The target is acylphosphatase from Pseudomonadota: MNTSPAVRRLLVSGLVQGVGYRHATTVVAARLAVHGWVRNLADGRVEVAVWGEAEAVARLIAWTRQGPPAGRVDGVLVEEGPAAWSGAATGFVQRPTAAGPEAL

The starting minibinder is: SLSPMDRGMLKDMHDYFANSPEKRKSYRKSLESMPLSELQTDVRNNSVLVADMENYKKKHGSYPKTKEQHIDLRKAVPARR

The two are predicted to dock like this:
Amino acid sequence: MNTSPAVRRLLVSGLVQGVGYRHATTVVAARLAVHGWVRNLADGRVEVAVWGEAEAVARLIAWTRQGPPAGRVDGVLVEEGPAAWSGAATGFVQRPTAAGPEAL
Amino acid sequence: SLSPMDRGMLKDMHDYFANSPEKRKSYRKSLESMPLSELQTDVRNNSVLVADMENYKKKHGSYPKTKEQHIDLRKAVPARR
Repeated sequence: MNTSPAVRRLLVSGLVQGVGYRHATTVVAARLAVHGWVRNLADGRVEVAVWGEAEAVARLIAWTRQGPPAGRVDGVLVEEGPAAWSGAATGFVQRPTAAGPEAL
Repeated sequence: SLSPMDRGMLKDMHDYFANSPEKRKSYRKSLESMPLSELQTDVRNNSVLVADMENYKKKHGSYPKTKEQHIDLRKAVPARR
């Protein structure tokens, strides 16, 4: 098992805003004990920053491809996130809507 | 590849808002914690909510204005596919 934290940025496309996606993501993240945040982007995507134990992060990513029943996920772009995220904060929160994705 | 426990978790989370009063209450609480401006922003990128806003206007004579009116529109969201 890899003991180094996995750090990922996800960009989720589809019918994913206004369907409970962000709330459901916080619930799943808490159950998996991963950290990060989720927010809407102005272009209709959802952005997720997630870090934690590698298998737990992988499970969150798998869930994000499925999403809640009111939505329709068309794709999830997964990118390595900056290592600095994993040292900054614990917990998993919703963030305000942003004009564009976090610069990596 | 997913374990049986992982597939159970994914199914439960996929069905998160289906006919469970506890999951609907949890979702409502999350909406109550959002600023009204966030609820209004969600509409523009969701054609289902756009249609709901138009139907609300036809029924009530104006678009929803208050946070409570916006939250009330989303009461059906957990049950949609």

Every structure, gain and loss described here is a computational estimate, not a measurement.

The first variant changes the binder with Tyr27Leu and Asn46Glu. Tyr27 rests against the target's Gly20 and His23, while Asn46 touches target Leu15 and hydrogen bonds to the Gln17 backbone. Introduced into the starting design, the pair produces a large loss in predicted binding. No reliable pose emerges, neither change can be singled out, and the starting sequence remains the working design.

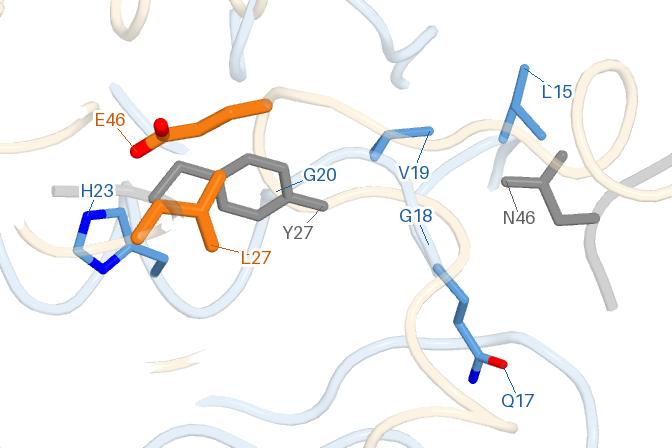
Tyr27Leu and Asn46Glu near target Leu15, Gln17, Gly20 and His23, with old side chains gray, new ones orange and target residues blue. Each close-up shows one of several predicted models, with close polar atoms joined by dashes; a bond that most other predictions lack is treated as absent in the text.

Arg44Ile replaces an arginine in the binder's third helix that has no steady target contact. It appears to impair predicted binding severely and is dropped. The binder can no longer be placed with confidence, which the contacts don't explain.

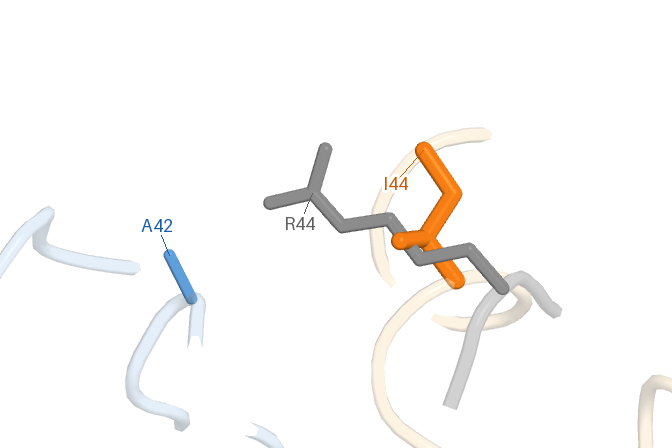
Arg44Ile near target Ala42.

Met9Phe and Phe17Met both fall in the first helix, where Met9 grazes target Arg59 and Phe17 leans on target Ala24. This binder is expected to bind far more avidly, and becomes the working design. Phe9 reaches the target's Val28, Leu32 and Arg59, and Met17 spans its Ala24, Val27 and Pro69. Together they probably cover this largely hydrophobic surface more fully.

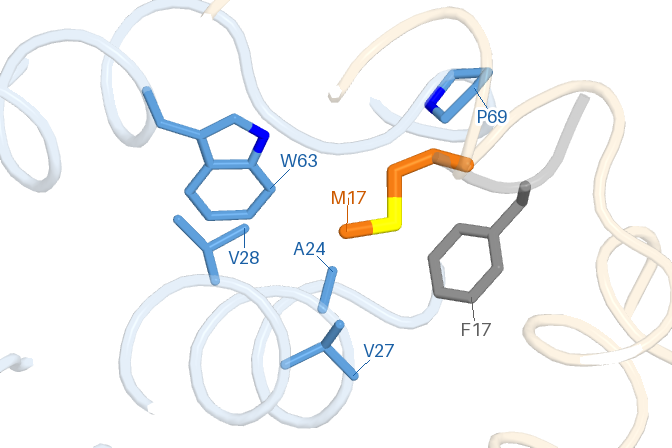
Phe17Met among target Ala24, Val27, Trp63 and Pro69.

Leu2Ser and Val48Met alter residues that only brush the target's Ala62 and Leu15, respectively. Introduced into the working design, they produce a loss in computed binding and are set aside. Met48 settles against Leu15, but Ser2 finds no steady partner, and binder Tyr27 loses its hydrogen bonds to target Gly20 and His23. Those losses may outweigh the added packing.

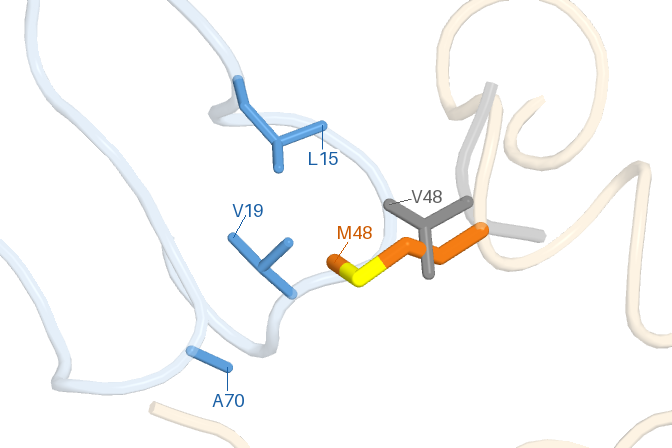
Val48Met beside target Leu15, Val19 and Ala70.

Next come Ser30Leu and Glu38Leu. Ser30 touches target His23, while Glu38 forms a salt bridge with target Arg22 and a hydrogen bond with target Thr97. The pair appears to weaken modelled binding greatly, leaving no trustworthy pose, and is discarded. Leucine cannot make glutamate's polar interactions, though either change could be responsible.

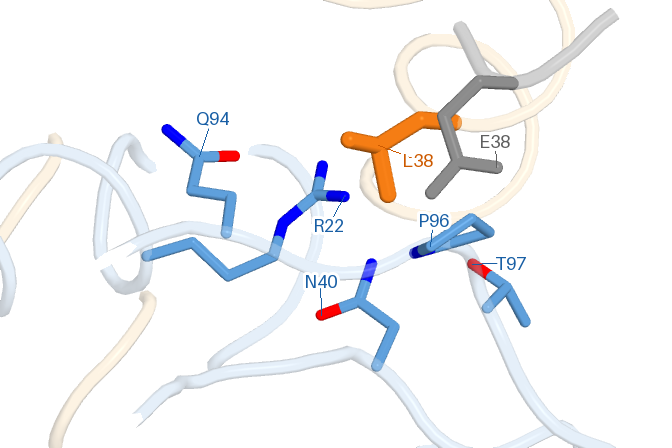
Glu38Leu near target Arg22 and Thr97.

Another variant combines Glu38Gln, at that same salt bridge, with Leu10Arg. Leu10 lies against the target's Ala62 and Trp63, its backbone bonded to target Gln66. The result is predicted to bind far less avidly and is not kept. The pose is uncertain, but putting a charge on a hydrophobic patch and removing one opposite Arg22 are both plausible costs.

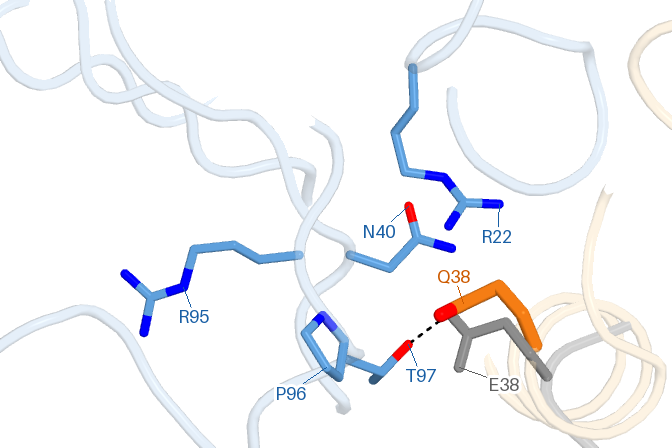
Glu38Gln near target Arg22, Asn40 and Thr97.

Tyr27Phe arrives with Arg74Lys. In the working design, Tyr27 contacts target Gly20 and His23 and hydrogen bonds to the Gly20 backbone, while Arg74 skims target Gly18. The changes produce a loss in predicted binding and are left behind. Phe27 keeps the packing but not the Gly20 bond, and Lys74 makes no lasting contact. The missing hydroxyl is a reasonable suspect.

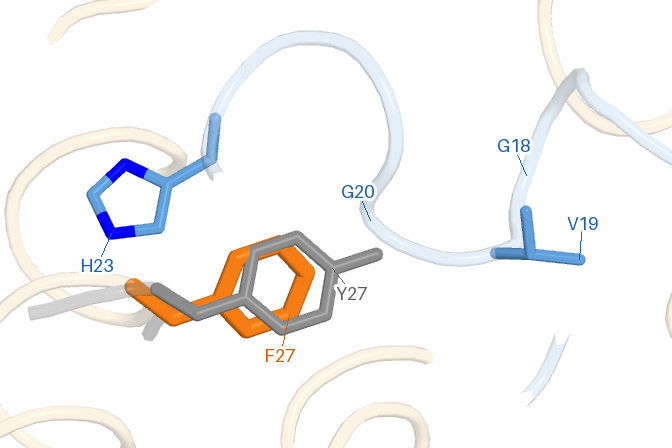
Tyr27Phe beside target Gly20 and His23.

Phe9Met and Leu49Glu replace the ring lying on target Val28, Leu32 and Arg59 and the fourth-helix leucine covering target Gly18. They appear to impair computed binding badly, so the working design stands. With no dependable pose, lost hydrophobic contact at either site could be the cause.

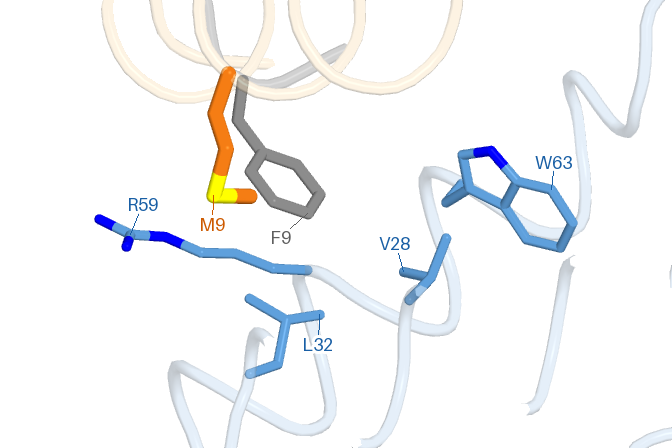
Phe9Met among target Val28, Leu32, Arg59 and Trp63.

Leu49Glu now comes alone, changing just the residue over target Gly18. This binder is expected to bind far less avidly, again lacks a convincing pose, and is dropped. The change is thus damaging by itself, probably because glycine offers a carboxylate no positive charge to offset being shielded from water.

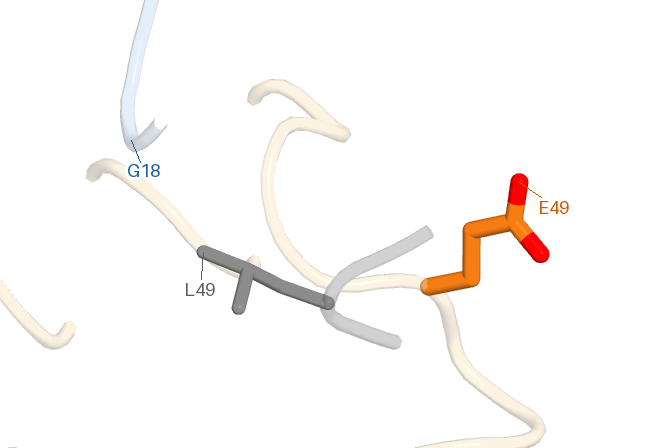
Leu49Glu beside target Gly18.

Tyr27Phe also comes alone, at the tyrosine that meets target Gly20 and His23. It produces a loss in modelled binding, and tyrosine stays. The new ring still touches Gly20, but the hydrogen bonds and His23 contact are gone. This suggests that a polar group matters next to the target's exposed loop backbone.

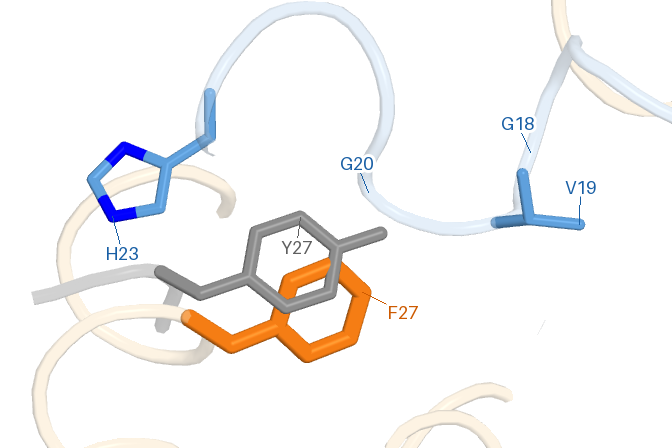
Tyr27Phe near target Gly18, Val19, Gly20 and His23.

Asn45Gln is paired with Arg74Ile. Asn45 sits against target Gln17 and Gly44, hydrogen bonding to Gln17 and the target's Ala42 backbone, while Arg74 lightly touches target Gly18. The pair appears to reduce predicted binding and is not adopted. Ile74 still brushes Gly18, and Gln45 keeps the Ala42 bond but loses the Gln17 bond and Gly44 contact. The longer amide may fit less neatly.

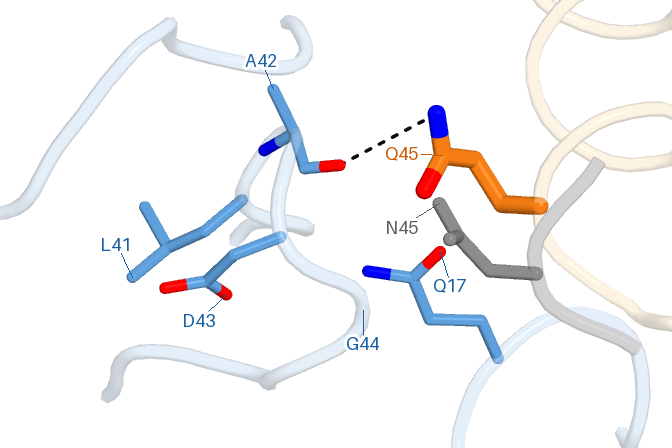
Asn45Gln among target Gln17, Ala42 and Gly44.

Phe9Leu puts a smaller hydrophobic residue where the ring meets target Val28, Leu32 and Arg59. The binder is predicted to bind less avidly, so Phe9 is retained. Leu9 reaches only Arg59, and neighboring binder residues lose contacts with target Trp63 and Gln66. Like the original methionine, leucine seems to lack the breadth to cover Val28 and Leu32.

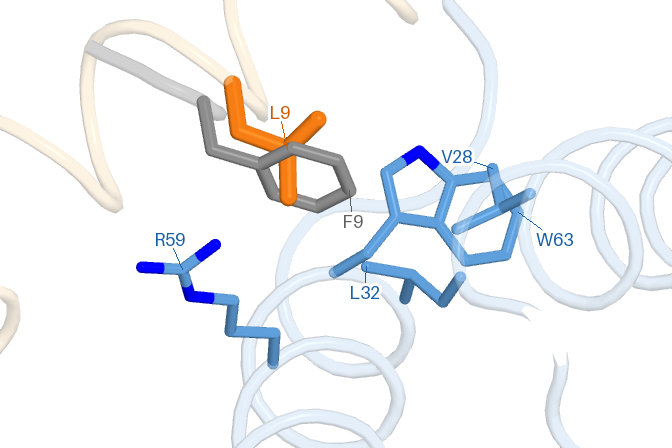
Phe9Leu among target Val28, Leu32, Arg59 and Trp63.

Met5Arg and Asn45Tyr change a methionine resting on target Arg59 and the asparagine bonded to target Gln17 and Ala42. Together they produce a large loss in computed binding and are rejected. No reliable pose remains to show why, though repulsion between the arginines or crowding by the tyrosine could contribute.

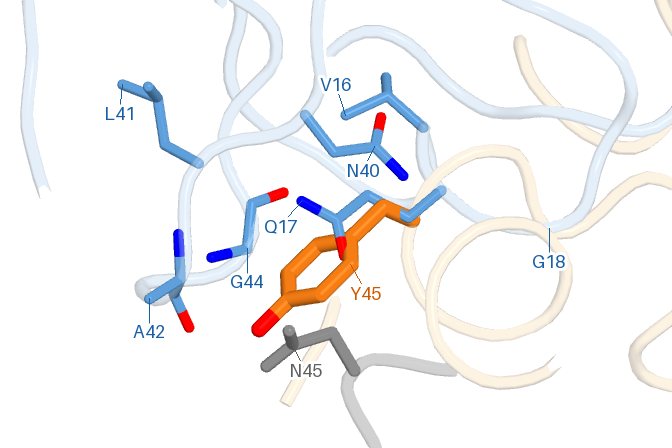
Asn45Tyr near target Gln17, Ala42 and Gly44.

Glu38Phe swaps the partner of target Arg22 and Thr97 for an aromatic ring. It appears to impair predicted binding severely, leaves the pose unresolved, and is dropped. Every variant removing this glutamate has fared badly, suggesting that its negative charge helps anchor this arrangement.

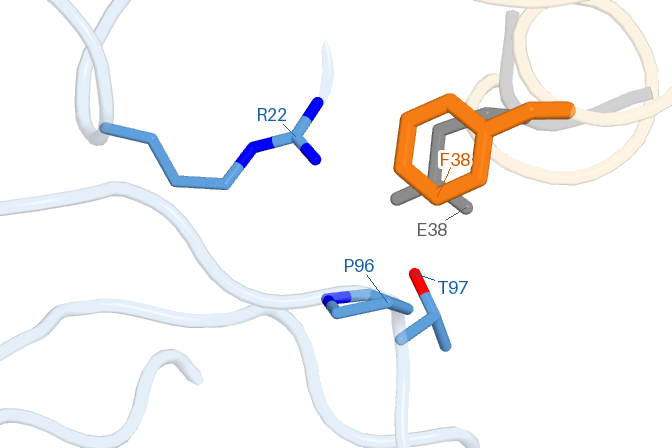
Glu38Phe near target Arg22, Pro96 and Thr97.

Lys23Tyr and Pro78Asn alter a second-helix lysine that grazes target His23 and a fifth-helix proline with no steady target contact. This binder is expected to bind far more avidly, and becomes the working design. Tyr23 lies across target His23, Ala24 and Val27, while Asn78 just reaches target Val19 and Ala70. Binder Met17 also trades target Val27 for Trp63 and Pro68. The ring's broad packing is an attractive explanation, but replacing a helical proline may help too.

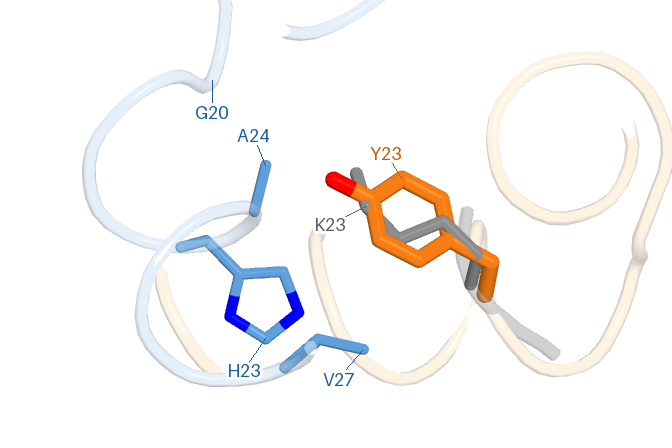
Lys23Tyr beside target His23, Ala24 and Val27.

Tyr27Arg revisits the tyrosine that contacts and hydrogen bonds with target Gly20 and His23. Introduced into the working design, it produces a gain in predicted binding and is kept. The pose shifts: Arg27 lies along target Val19, Gly20 and Ala70, binder Tyr23 bonds to the Val19 backbone, and binder Tyr16 and Met17 meet target Val27. Arginine's flexible stem and polar tip may suit this loop in a way phenylalanine cannot, though the gain could come from the wider rearrangement.

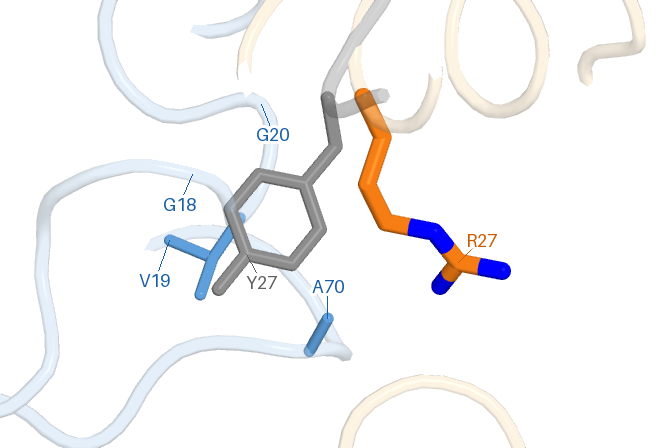
Tyr27Arg beside target Val19, Gly20 and Ala70.

The best design carries Met9Phe, Phe17Met, Lys23Tyr, Tyr27Arg and Pro78Asn, and is predicted to bind far better than the start: SLSPMDRGFLKDMHDYMANSPEYRKSRRKSLESMPLSELQTDVRNNSVLVADMENYKKKHGSYPKTKEQHIDLRKAVNARR

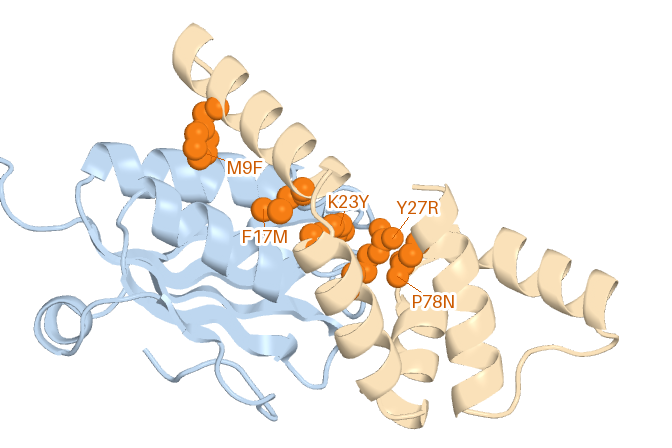
The final complex, with the target pale blue, the binder pale orange and side chains that differ from the start as orange spheres.

Against this target, the predictions favor a hydrophobic face on the binder's first helix. Phe9, Leu10, Met13 and Met17 cover the target's Ala24, Val27, Val28, Leu32 and Trp63, with an aromatic ring preferred to leucine at position 9. Against the target loops around Val19 and Ala70, they favor large side chains with polar ends, as in binder Tyr23 and Arg27.

They also favor keeping binder Leu49 hydrophobic and retaining Arg44, while support for asparagine at 45 and 46 comes only from paired changes. Glu38 looks important opposite target Arg22 in the earlier pose, although it is absent from the final interface. The changes to avoid are glutamate at 49, phenylalanine at 27 and, less certainly, new charges on the first helix's contact face.